# Side-chain preferences of a minibinder against lumazine synthase

A loop phenylalanine marked the binding site on the target, 6,7-dimethyl-8-ribityllumazine synthase, and neighbouring helices and loops added further aromatic, aliphatic and acidic side chains. An 86-residue minibinder faced this surface with two helices, and each swap in it was compared with the running best. All structures and outcomes were computed, and none was tested by experiment.

Target sequence: MKVLEGSVAAPNAKVAVVIARFNSFINESLLEGAIDALKRIGQVKDENITIVRTPGAYELPLVARRLAESKKFDAIVALGTVIRGGTAHFEYVAGEASSGLGKVAMDAEIPVAFGVLTTENIEQAIERAGTKAGNKGAEAALTALEMVNLIQQIDAA

Starting binder: GLEALEFRLERFKDFKIYVKQNKKDLAAYLKEVKDNKDKYEPEEYEAKKAYIEKGQRYNAQDKIAVKREIARTKRMIAEYKAEHGQ

In silico complex, binder last:
């Protein structure tokens, strides 16, 4: 039985982190977690990390697509927060972020890790962005690095 | 296109309303934490209070940012209309 499994250390990986501005309290916590994971665990060099900001989560797929099409990056980490709470467009925004980022990942053939929180309210978002429940941004960053390494193993096999 | 810009404007107007609700929700959450101070270890309480207060400052920044994006989007709509029709 042969098992292929990616490690999380990718010191030469070039990573784009695309982050939505709105819900900035939550999103900045996700970014802090993602950068910590990339640098401390992934050993990714500071000069190989590019941060790109969008207004909201709805804009993440377009920007990620442009970054993937540039061929300058080995992985994309998409960060954002969509909170259900009396405003229109929650399902549309959450659905477009998820579906659009999936299309980018398949078309670009590089990892696009999904670090977008979708919660019922701000309290849930706070609890999921750096408390005892962990940090979704850190998790997305580690997934991206693992996938970079896994894809390289697949291609070499 | 014009439809995409108009949808962008709609989303930002909705987010502006949401930022006002978040201000109320964060204030209520902070009050709840303060009212239950005795249920926390001192360091835990101070960290949680500080974290929520940080959220209030960021929400105020979101209010400013969304107003700027609304104004910017309105300008983009006006420029689009000027380029595509008189």
């Amino acid at each position: 039985m042969k098992v292929l499994e990616g490690s999380v250390a990718a010191p030469n990986a070039k990573v784009a982190v695309v982050i939505a501005r709105f819900n900035s309290f939550i999103n900045e916590s996700l970014l802090e977690g993602a950068i910590d994971a990339l640098k401390r665990i992934g050993q990714v060099k500071d000069e190989n990390i590019t941060i790109v900001r969008t207004p909201g989560a709805y804009e993440l797929p377009l920007v990620a697509r442009r970054l993937a099409e540039s061929k300058k990056f080995d992985a994309i980490v998409a960060l954002g927060t969509v909170i259900r709470g009396g405003t229109a467009h929650f399902e549309y925004v959450a659905g477009e972020a998820s579906s659009g980022l999936g299309k980018v990942a398949m078309d670009a053939e590089i990892p696009v890790a999904f670090g977008v929180l979708t919660t019922e309210n701000i309290e849930q978002a706070i609890e999921r962005a750096g408390t005892k429940a962990g940090n979704k941004g850190a998790e997305a960053a580690l997934t991206a690095l693992e996938m970079v390494n896994l894809i390289q193993q697949i291609d070499a096999a | 296109g014009l439809e995409a810009l108009e949808f962008r404007l709609e989303r930002f107007k909705d987010f502006k309303i949401y930022v006002k609700q978040n201000k109320k929700d964060l204030a209520a959450y902070l009050k709840e934490v303060k009212d239950n101070k005795d249920k926390y270890e001192p360091e835990e309480y101070e960290a949680k209070k500080a974290y929520i207060e940080k959220g209030q400052r960021y929400n105020a920044q979101d209010k400013i940012a969304v107003k700027r994006e609304i104004a910017r989007t309105k300008r983009m709509i006006a420029e689009y209309k000027a380029e595509h029709g008189q």

## 1. D25E

Binder Asp25, in helix 1, grazed target Ile122 and Glu123. When D25E was made, predicted binding stayed put, and the starting design was retained. Glutamate brushed target Asn121 and Ile122, probably too lightly to matter. Elsewhere, binder Tyr51 gained a hydrogen bond to the backbone of target Ala129.

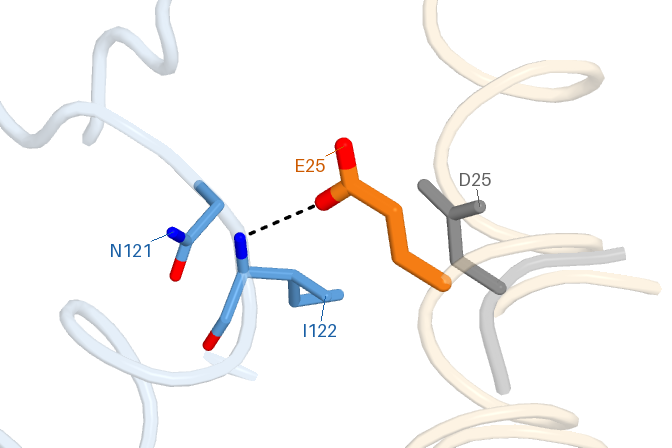
D25E, with the old side chain in gray, the new one in orange, and target Asn121 and Ile122 in blue. Each close-up shows one of several predicted models, with close polar atoms joined by dashes; some don't hold up in repeat predictions, and the text doesn't count them.

## 2. A47L

Binder Ala47, in helix 2, had no persistent contact with the target. The predicted affinity of the A47L variant came out even with the running best, and the swap was dropped. Leucine found no partner either, so its added nonpolar surface apparently went unused.

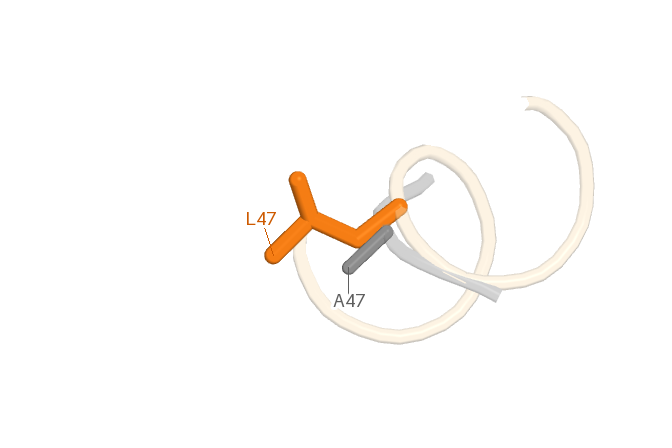
A47L, with no target residue near enough to draw.

## 3. D25N

D25N removed the charge from binder Asp25, at the fringe of target Ile122 and Glu123. Modelled engagement was comparable to the running best, so aspartate stayed. Asparagine made the same glancing contacts, suggesting that charge mattered little here.

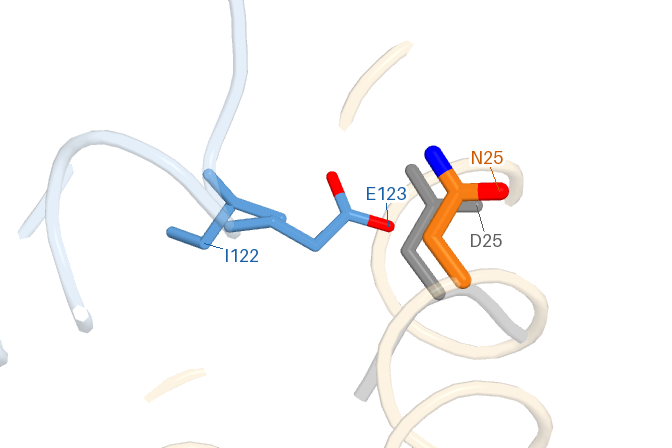
D25N beside target Ile122 and Glu123.

## 4. D62S

Binder Asp62, in helix 2, hydrogen-bonded to the backbone of target Asn23 and Ser24 and to the Ser24 side chain. For the binder carrying D62S, predicted association was disfavored, and the swap was rejected. The variant could not be placed reliably on the target, leaving its contacts unknown. Aspartate's combination of size and charge may have suited this cluster of polar groups.

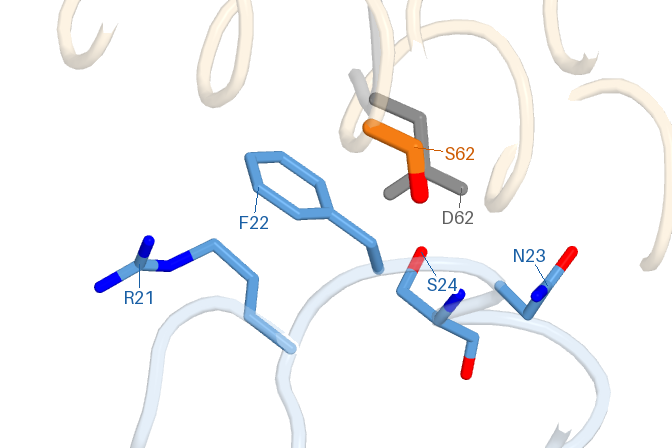
D62S, superimposed on the earlier design's pose, with target Arg21, Phe22, Asn23 and Ser24.

## 5. R11L

Binder Arg11, in helix 1, lay against target Tyr58 and formed a salt bridge with Glu59. With R11L, computed binding held level, and arginine was kept. Leucine rested against target Tyr58, His89 and Val93, so nonpolar contact may have compensated for the lost ion pair.

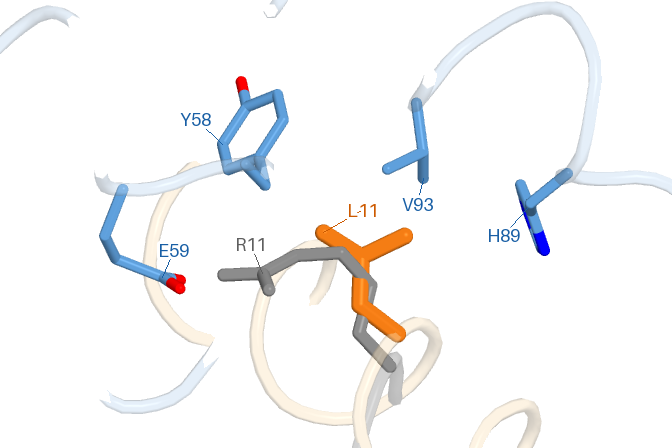
R11L among target Tyr58, Glu59, His89 and Val93.

## 6. E32R

Binder Glu32, in helix 1, made no lasting target contact. The predicted affinity of the E32R variant came out ahead, and it became the running best. Arginine formed a salt bridge with target Glu123, although binder Tyr51 lost its hydrogen bond to target Ser29. Reversing the charge near an acidic stretch of target helix probably replaced mild repulsion with attraction.

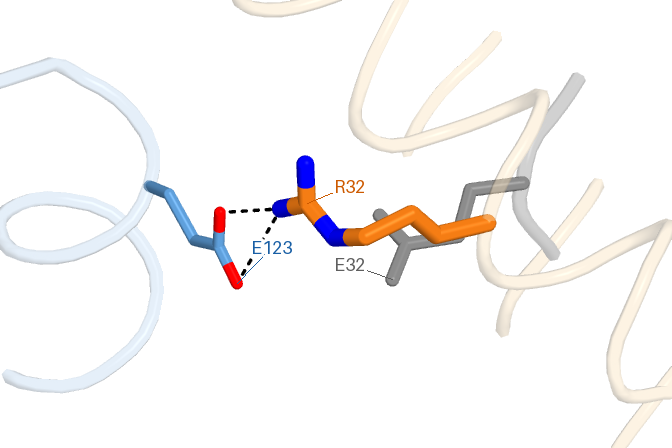
E32R with target Glu123.

## 7. Y29M

Binder Tyr29, in helix 1, leaned on target Glu123 and Ile126. Y29M improved modelled engagement and was carried forward alongside E32R. Methionine touched the same residues, so the contacts alone did not explain the gain. Its flexible chain may have fitted this helical surface more easily than a rigid ring.

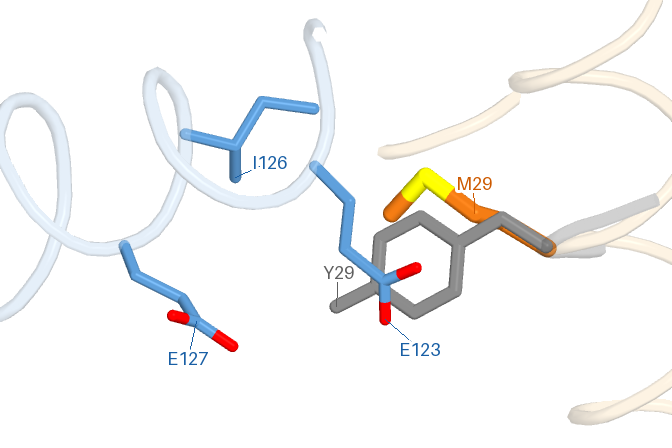
Y29M with target Glu123, Ile126 and Glu127.

## 8. E10D

Binder Glu10, in helix 1, only skimmed target His89. For the binder carrying E10D, predicted association was on par with the running best, which remained Y29M+E32R. The shorter acid also skimmed His89, consistent with a peripheral role.

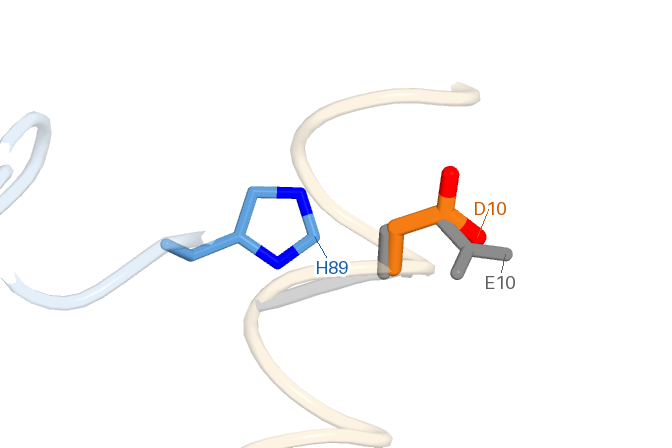
E10D near target His89.

## 9. Y58Q

The binder's own Tyr58, in helix 2, lay across target Ser24, Phe25 and Glu28. When Y58Q was made, predicted binding fell sharply, and tyrosine was retained. Glutamine still met Phe25 and made a backbone hydrogen bond with Ser24, but no longer packed against Ser24 or Glu28. A narrow amide probably could not replace the broad aromatic face covering this helix.

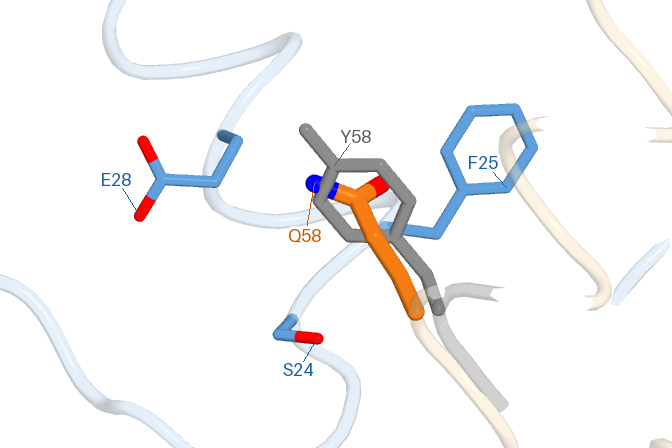
Y58Q with target Ser24, Phe25 and Glu28.

## 10. K54F

Binder Lys54, a turn earlier in helix 2, rested on target Phe25. The computed affinity of the K54F variant came out far behind, and the swap was discarded. The new ring scarcely met Phe25. Lysine's flexible methylene chain could presumably settle along the target ring in a way that rigid phenylalanine could not.

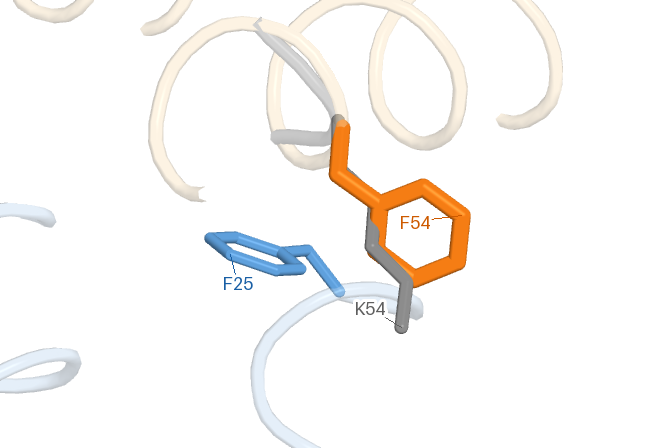
K54F beside target Phe25.

## 11. E10A

E10A removed the carboxylate of binder Glu10, which lightly touched target His89. Predicted engagement was comparable, and the running best stood. Alanine remained at the margin of His89, suggesting that neither length nor charge counted for much here.

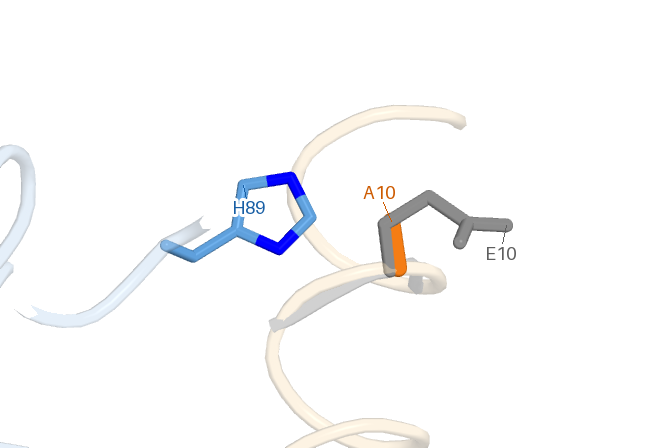
E10A near target His89.

## 12. R8N

Binder Arg8, in helix 1, made only faint contact with target Glu59. For the binder carrying R8N, modelled association matched the running best, and the swap was set aside. Asparagine grazed target Tyr58 and Glu59. Without a stable salt bridge, arginine probably had little to lose.

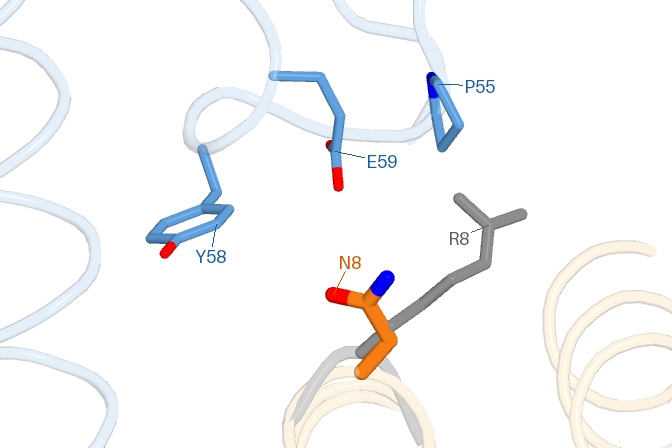
R8N with target Pro55, Tyr58 and Glu59.

## 13. R11V

In the running best, binder Arg11 contacted target Tyr58 and Val93 and paired with Glu59. Making R11V left predicted binding about where it was, and arginine stayed. Valine kept only the Val93 contact, which suggested that the salt bridge contributed little net stability.

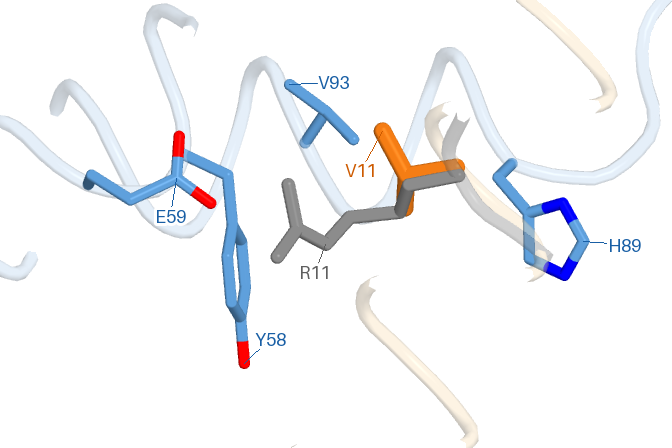
R11V among target Tyr58, Glu59, His89 and Val93.

## 14. R11I

R11I replaced the same binder arginine, with its contacts to target Tyr58, Glu59 and Val93. The variant's expected affinity came out even, and it was not adopted. Isoleucine nestled against Tyr58 and Val93. As with leucine and valine, some aliphatic contact appeared sufficient.

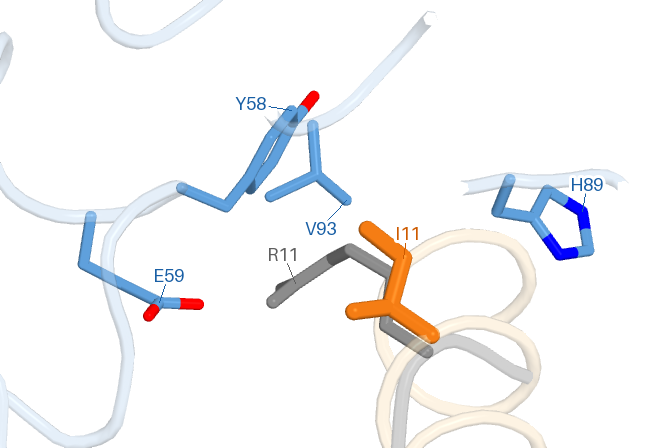
R11I among target Tyr58, Glu59, His89 and Val93.

## 15. V66M

Binder Val66, in helix 2, sat against target Phe22, the loop phenylalanine. V66M had little effect on modelled engagement, so valine was kept. Methionine only brushed the ring despite its greater length. Other binder residues around Phe22 may have cushioned the change.

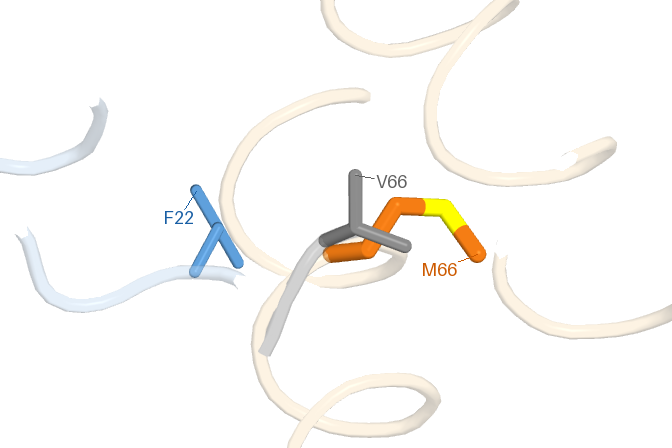
V66M beside target Phe22.

## 16. Y18V

Binder Tyr18, in helix 1, pressed against target loop residues Arg84, Gly85 and Thr87 and hydrogen-bonded to Thr87. For the binder carrying Y18V, predicted association was strongly favored, making it the running best. Valine packed against target Ile83, while binder Asp14 gained a hydrogen bond to the backbone of target His89 and binder Ile17 reached target Thr87. Removing the bulky ring probably let the loop and helix fit together more closely.

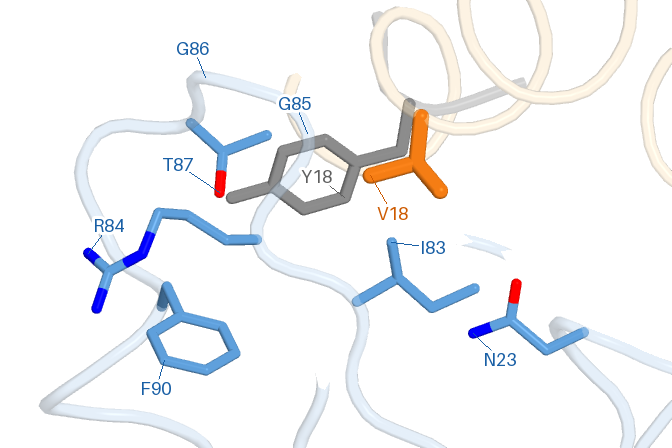
Y18V with target Ile83, Arg84, Gly85, Thr87 and their neighbours.

## 17. D62H

Binder Asp62 still hydrogen-bonded to target Asn23 and Ser24. When D62H was made, predicted binding went down, and aspartate was retained. Histidine preserved those bonds and contacted target Phe22, as binder Val18 and Val19 now did too. However, binder Arg11, Phe12 and Phe15 lost their packing with target Val93, Phe22 and Asn23, respectively. Together with the serine result, this suggested that the position needed aspartate's size or charge as well as its hydrogen bonds.

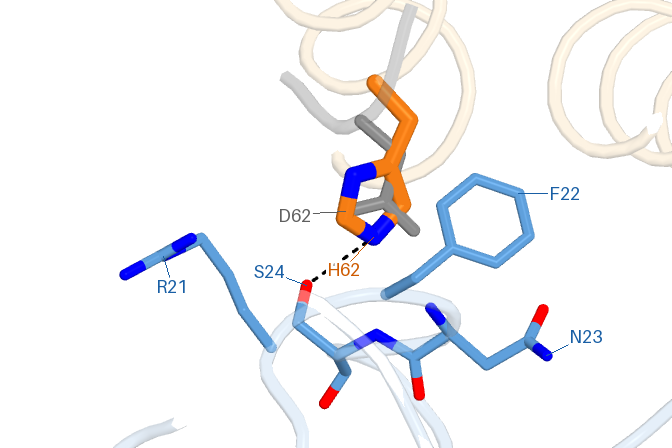
D62H with target Arg21, Phe22, Asn23 and Ser24.

## The preferred interface

The best design overall was Y18V+Y29M+E32R. Its interface was modelled with confidence, and its predicted binding ranked far above that of the start.

Final binder: GLEALEFRLERFKDFKIVVKQNKKDLAAMLKRVKDNKDKYEPEEYEAKKAYIEKGQRYNAQDKIAVKREIARTKRMIAEYKAEHGQ

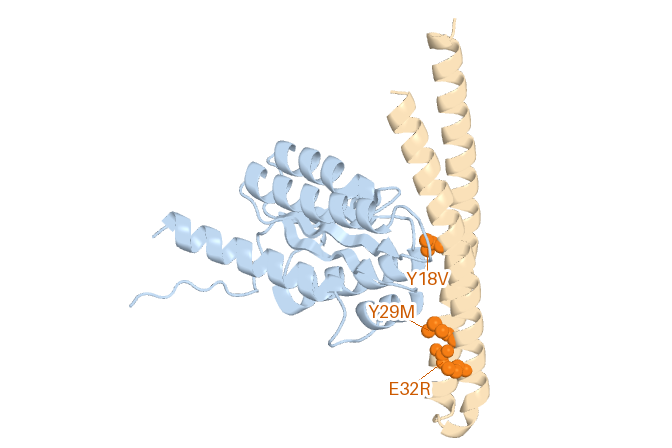
The final complex, with the target in pale blue, the binder in pale orange and the side chains that differ from the start as orange spheres.

On binder helix 2, the predictions favored an aromatic Tyr58 and a flexible Lys54 against target Phe25, with a compact, acidic Asp62 at target Asn23 and Ser24. On helix 1, they favored a small hydrophobic Val18 at target Ile83, a pliable Met29 against target Glu123 and Ile126, and a positive Arg32 opposite Glu123. Binder Phe12 and Phe15 covered target Phe22, and binder Phe7 met target Tyr58, His89 and Tyr92, although these three phenylalanines were never varied.

Binder position 11 accepted arginine or an aliphatic residue, and positions 8, 10, 25, 47 and 66 were indifferent to the swaps tried. The predictions argued against aromatic bulk at binder positions 18, 29 and 54, an acid at 32, glutamine in place of the ring at 58, and serine or histidine in place of the carboxylate at 62.